Scientist: How can a small protein grip a surface that mixes greasy side chains, charged arginines and exposed backbone, and repay the cost of displacing their water? Our target is a KTSC domain-containing protein from Aurantimonas manganoxydans.

Its sequence is: MNSAGGDLIQSRRLGRSALFPRETMLRILAVLLLMTTVAHADDVLDRVKQVNNVRYAALTPSGSSVRAVVYDRHDTQVVRKLCEVSSDFRYVFIVPLGEFNKAHRELNRVPITRTVQHSCKG

The 66-residue starting minibinder is: QEKLSDEEKMNIFQYALEIAEEKKAKGIKKPIIFEVPKEYEMYAKDLEKFLEKNMGKDSFKIVIVD

Structure prediction before any mutation:
């Protein structure tokens, strides 16, 4: 087990002036950008999920809007709080919990329901 | 509020797709039936094109409901 586990690839090998051609630097930068993007999206989503009365939430792929399943769709404080989670949010889309439960109750049916859209910029 | 903006429409379509994908991940093998309320009937053709692109023709059906 430990006799060959330390192959030539070692994590402590960091100083490498001659080992950082442009291609290798670009790959490192790309990995760092990917890791930063994932960490940022998780951070924002975690804050969204901590907003009181939000049961479930998801960001749009661009991260510019949030869709939240809420206990009470008339709770305007939820909308205001969601808009404060990120200055980048343009919209909050509210899905009432009852409609969410209907969509997940029947196995092969999906109701098309209107989400309630709120602008955060205005 | 009679018309949906393009952004509202795409959010509604994307949400429906996400639910359908969750159901397929849980093992649903039947075509997913998307129920469009009568007030959204004018968007059914747009929904059909969206779903064909993202799920494939044989994976879904659209019905109008009251």

Colleague: It needs to match each kind of chemistry. Every structure and binding outcome here is a computed prediction, not a measurement.

Scientist: What do the binder mutations L4V, E7I and K23R do?

Colleague: They are predicted to destabilize the complex greatly, leaving no reliable placement. Loop residue Leu4 only grazes the target, but in the binder's first helix, Glu7 hydrogen-bonds to target Tyr91, and Lys23 to the target backbone at Ala103, Glu106, Leu107 and Arg109. Isoleucine's side chain cannot hydrogen-bond, and arginine's broader tip may not fit where lysine does.

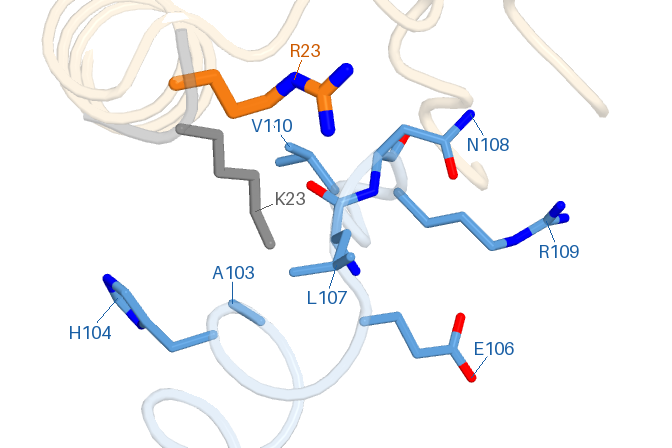
K23R overlaid on the earlier pose near target Ala103, Leu107 and Arg109, with the old side chain gray, the new orange and target residues blue. Throughout, dashed lines are the polar contacts of just the one model drawn; the text counts only contacts that most of the models share.

Scientist: What about Q1D with Y15V?

Colleague: That candidate ranks lower than the start. The binder's terminal Asp1 just brushes target Arg114. Helical Val15 keeps tyrosine's contacts with target Arg67 and Val95, but hydrogen bonds to target Tyr91 and Thr115 disappear elsewhere. The smaller side chain may let the helix shift.

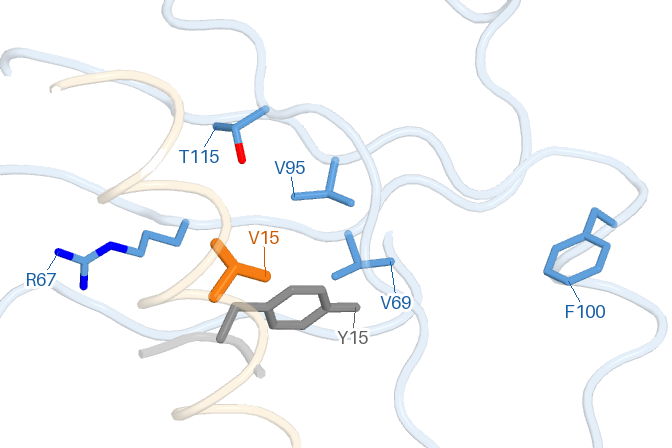
Y15V beside target Arg67 and Val95.

Scientist: And Q1Y with E35V?

Colleague: It ranks far lower, with no dependable binding mode. Binder Gln1 has no stable contact, whereas strand residue Glu35 pairs with the target backbone and forms a salt bridge to target Arg109. Valine suits strands but lacks the charge, a plausible cost.

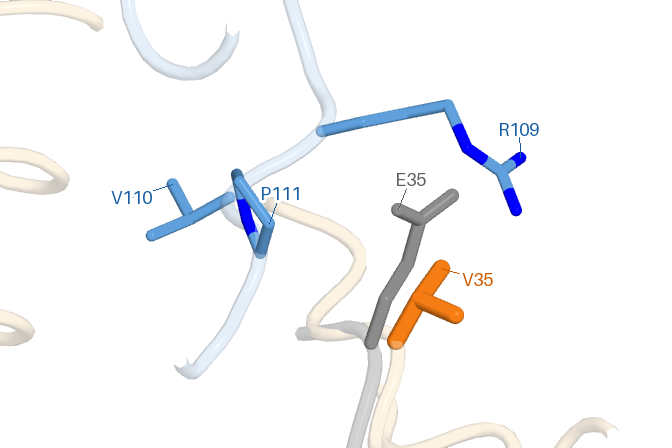
E35V overlaid on the earlier pose near target Arg109 and Val110.

Scientist: How do I19S, F34A and L47I fare?

Colleague: Strong destabilization is predicted, and the placement is uncertain. Binder Ile19, in the first helix, and Phe34, in the strand, both meet target Val110, while Leu47 in the second helix meets target Ile112. Serine and alanine probably strip away too much of this hydrophobic cover.

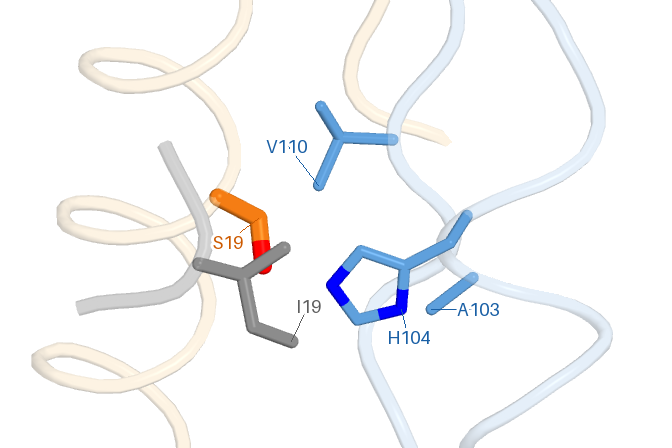
I19S beside target Ala103, His104 and Val110.

Scientist: What happens with N11E, I12R and I33H?

Colleague: The candidate ranks higher and becomes the running best. On the binder helix, Glu11 replaces a hydrogen bond to target Arg67 with a salt bridge. Arg12 lies against target Ile112 and hydrogen-bonds to the Thr115 backbone, where isoleucine hardly reaches. Binder His33 preserves the strand pairing. The new polar contacts may outweigh a lost salt bridge to target Arg114, though no mutation is tested alone.

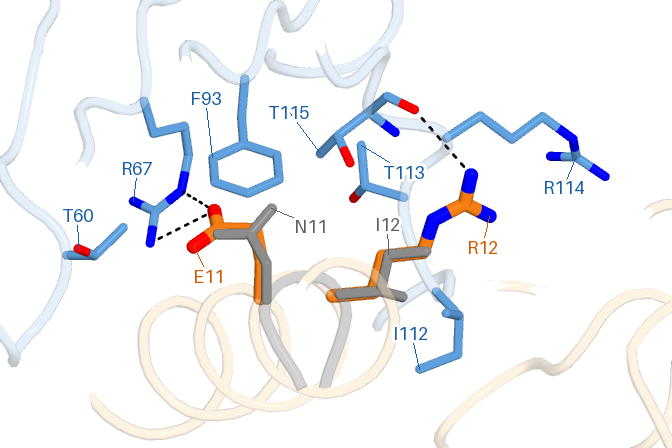
N11E and I12R near target Arg67, Ile112 and Thr115.

Scientist: From there, what do E8N and I32L give?

Colleague: The pair is predicted to destabilize the complex. Helical Asn8 adds target Phe93 to its Gln117 contact, and strand residue Leu32 still touches target Asn108 and Val110. Binder Lys23 and Ile28 lose some packing, but the contacts offer no clear explanation.

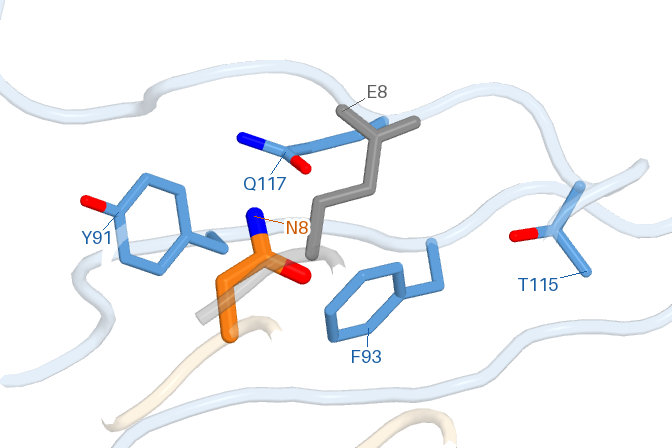
E8N near target Phe93 and Gln117.

Scientist: Suppose we take E8D, E18A and P37A?

Colleague: That ranks far below the running best, without a trustworthy placement. Alanine removes the helical Glu18 salt bridge to target Arg67, a possible cause. Aspartate also shortens the side chain facing target Gln117, while the binder strand's Pro37 has little contact to lose.

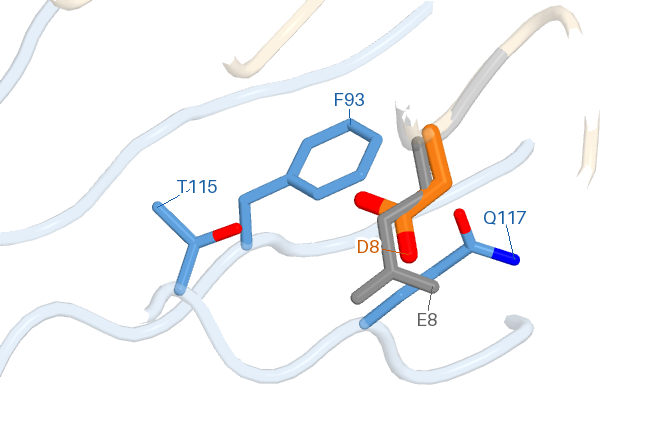
E8D overlaid on the earlier pose near target Phe93 and Gln117.

Scientist: And E7D, E22K and E35V?

Colleague: They are predicted to destabilize the complex severely, leaving its geometry unresolved. In the running best, these binder glutamates engage target Arg90, His104 and Arg109, respectively. Shortening the first, reversing the second's charge and neutralizing the third could each hurt.

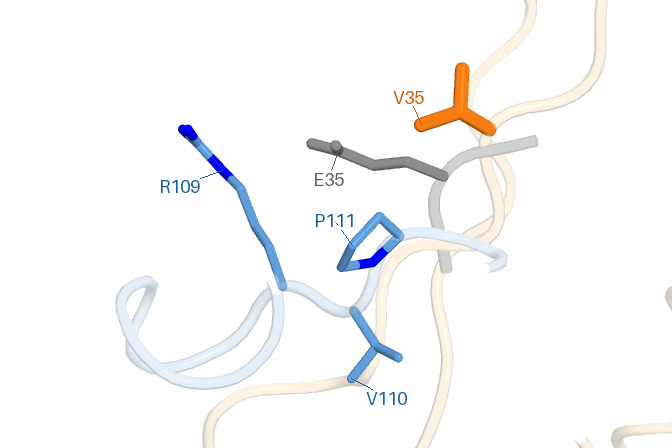
E35V superimposed on the earlier pose beside target Arg109 and Pro111.

Scientist: What about E8F with P37L?

Colleague: This candidate ranks much lower. Binder Phe8 rests against target Phe93 and Gln117, Leu37 skims target Arg114, and contacts are gained elsewhere. They do not explain the drop: a design can touch more and still fare worse.

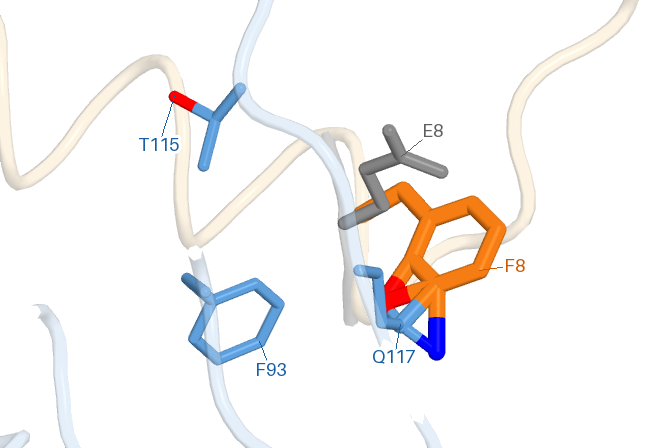
E8F beside target Phe93, Thr115 and Gln117.

Scientist: How about D6K, E8N and I19V?

Colleague: These helix mutations are predicted to stabilize the complex, and all carry forward. Binder Asn8 now hydrogen-bonds to the target's Thr115 backbone and to Gln117. Val19 retains isoleucine's packing against target Ala103, His104 and Val110, and Lys6 makes no lasting contact. Asparagine's amide can donate hydrogen bonds, unlike glutamate, but E8N also appears in a lower-ranked candidate, so its value may depend on context.

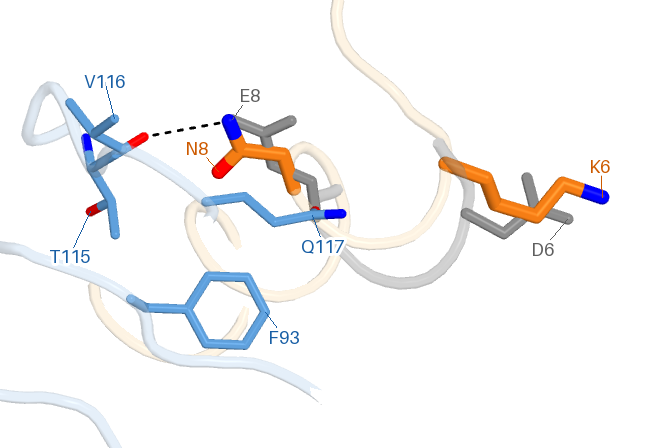
E8N and D6K, with target Thr115 and Gln117.

Scientist: What follows from S5D, A20E and K30R?

Colleague: A far lower rank, with no convincing arrangement. In the binder's loops, Ser5 hydrogen-bonds to target Gln117 and Lys30 leans on target Asn108. Either contact could be disturbed, and replacing helical Ala20 may force a charge against the target's nonpolar Val110.

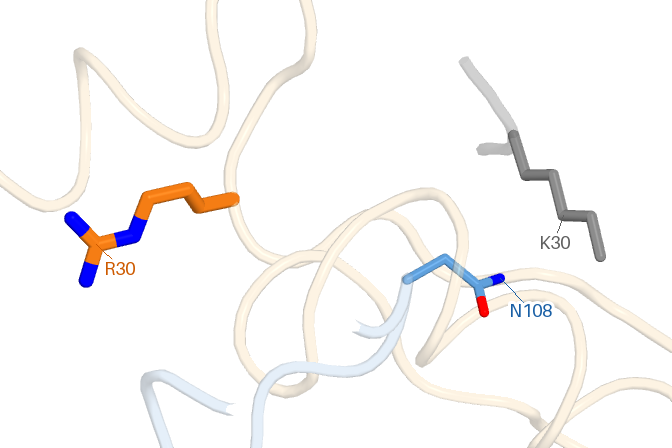
K30R overlaid on the earlier pose beside target Asn108.

Scientist: And R12W with E22L?

Colleague: The prediction is marked destabilization, with the binder's position in doubt. Tryptophan probably cannot reproduce the flexible reach of binder Arg12 to the target's Thr115 backbone, and leucine cannot make Glu22's hydrogen bond to target His104.

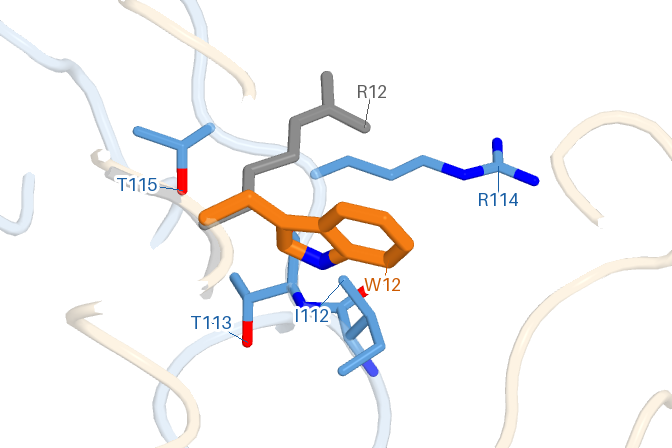
R12W overlaid on the earlier pose near target Ile112 and Thr115.

Scientist: Where do S5Y, E7V and I28W land?

Colleague: Far lower than the running best. Binder Tyr5 loses the hydrogen bond to target Gln117, and Val7 loses contact with target Tyr91. Loop residue Trp28 meets target Leu107 and Asn108, just as isoleucine does. Binder Asn8 also loses its bond to the target backbone, suggesting that the start of the helix loosens.

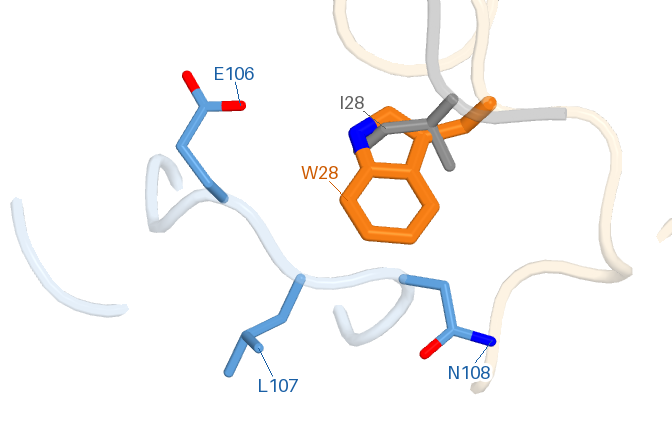
I28W beside target Leu107 and Asn108.

Scientist: What do E7D and R12I do?

Colleague: They are predicted to destabilize the complex substantially. Binder Asp7 still touches target Tyr91, but restoring Ile12 gives up the bond to the target's Thr115 backbone and leaves only glancing contacts. That suggests arginine matters here, without isolating it.

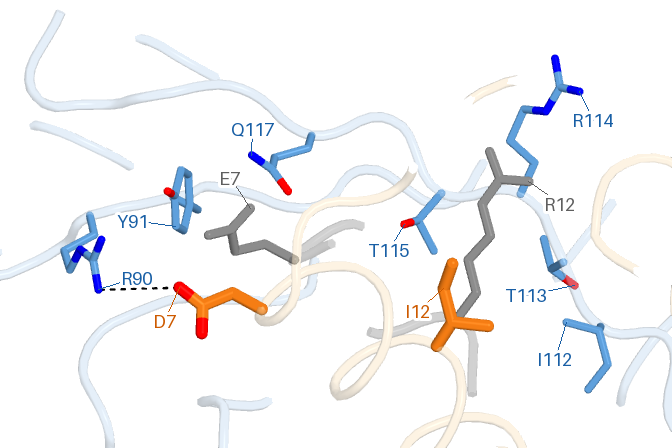
R12I and E7D near target Tyr91, Ile112 and Thr115.

Scientist: And E11K with V19Y?

Colleague: The pair ranks far lower, and no credible docking emerges. Binder Lys11 would face target Arg67 with a like charge. Tyrosine may also be too bulky for the space by target Ala103, His104 and Val110, which accommodates valine or isoleucine.

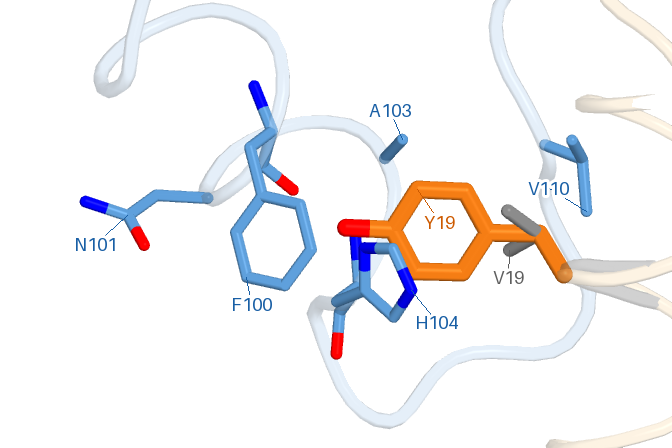
V19Y overlaid on the earlier pose near target Ala103, His104 and Val110.

Scientist: What about I32L and H33Q?

Colleague: Together they are predicted to stabilize the complex, giving a new running best. Both strand positions keep their contacts, including binder Gln33's backbone pairing with target Asn108 and Val110. Elsewhere, binder Asn8 gains packing while Tyr15 and Lys23 lose contacts, so the reason is unclear. I32L also occurs in a lower-ranked candidate, and neither mutation earns sole credit.

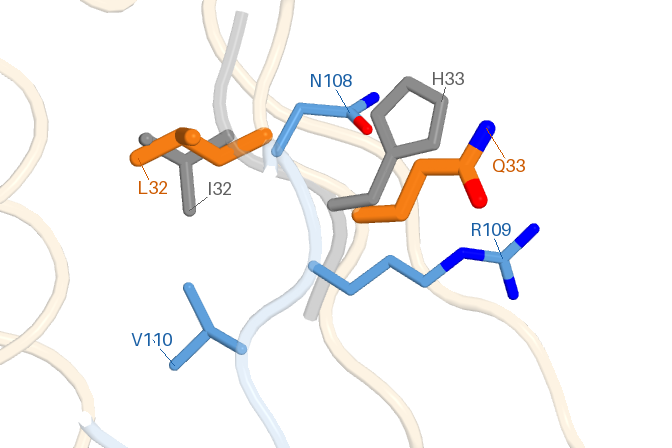
H33Q and I32L along target Asn108, Arg109 and Val110.

Scientist: How do K30N, P31Y and L47Y compare?

Colleague: They rank much lower, with no settled binding geometry. Binder loop residues Lys30 and Pro31 scarcely reach target Asn108, though proline may shape the approach to the strand. Tyrosine could also crowd the spot where binder Leu47 meets target Ile112.

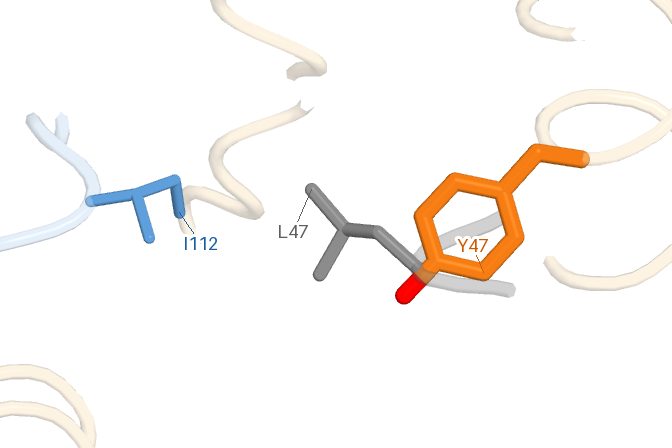
L47Y overlaid on the earlier pose beside target Ile112.

Scientist: And E11G with E22R?

Colleague: Heavy destabilization is predicted, and the binder cannot be placed reliably. Glycine removes binder Glu11's contacts with target Arg67 and Phe93 and may weaken the helix. Arginine may be a poor substitute for Glu22 beside target His104.

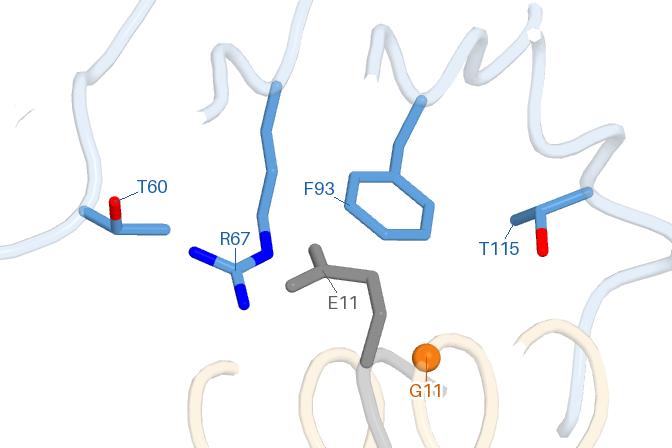
E11G overlaid on the earlier pose near target Arg67 and Phe93.

Scientist: Which design is best overall?

Colleague: The one carrying D6K, E8N, N11E, I12R, I19V, I32L and I33Q, which ranks far higher than the start.

Its sequence is: QEKLSKENKMERFQYALEVAEEKKAKGIKKPLQFEVPKEYEMYAKDLEKFLEKNMGKDSFKIVIVD

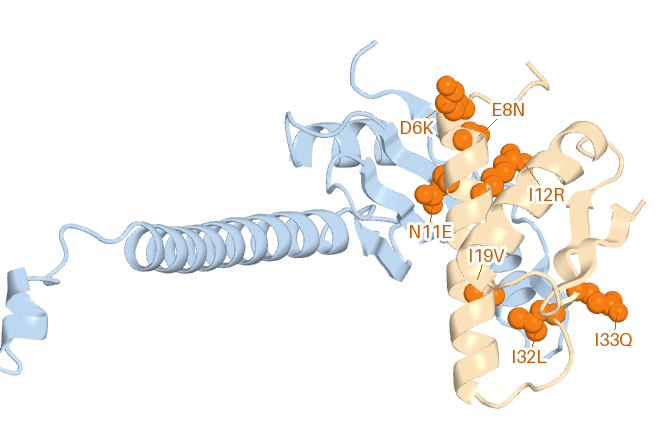
The final complex, with the target pale blue, the binder pale orange and side chains that differ from the start as orange spheres.

Scientist: So what does this target want from a binder?

Colleague: The predictions favor a strand paired with the target's backbone, beside a helix with well-placed polar groups. Binder positions 33 and 35 provide the pairing; 33 accepts several side chains, while Glu35 adds a salt bridge to target Arg109. Binder Val19, Leu32, Phe34 and Leu47 give hydrophobic cover around target Val110 and Ile112.

On the binder helix, they favor acidic Glu11 and Glu18 facing target Arg67, Glu22 facing target His104, and the donors Asn8, Arg12 and Lys23 reaching the target backbone. Just before the helix, small, polar Ser5 meets target Gln117.

Because the mutations come in groups, individual preferences remain inferences. Still, the predictions argue against removing or reversing those acidic charges, swapping hydrogen-bonding side chains for greasy ones, and making the hydrophobic residues much smaller or bulkier.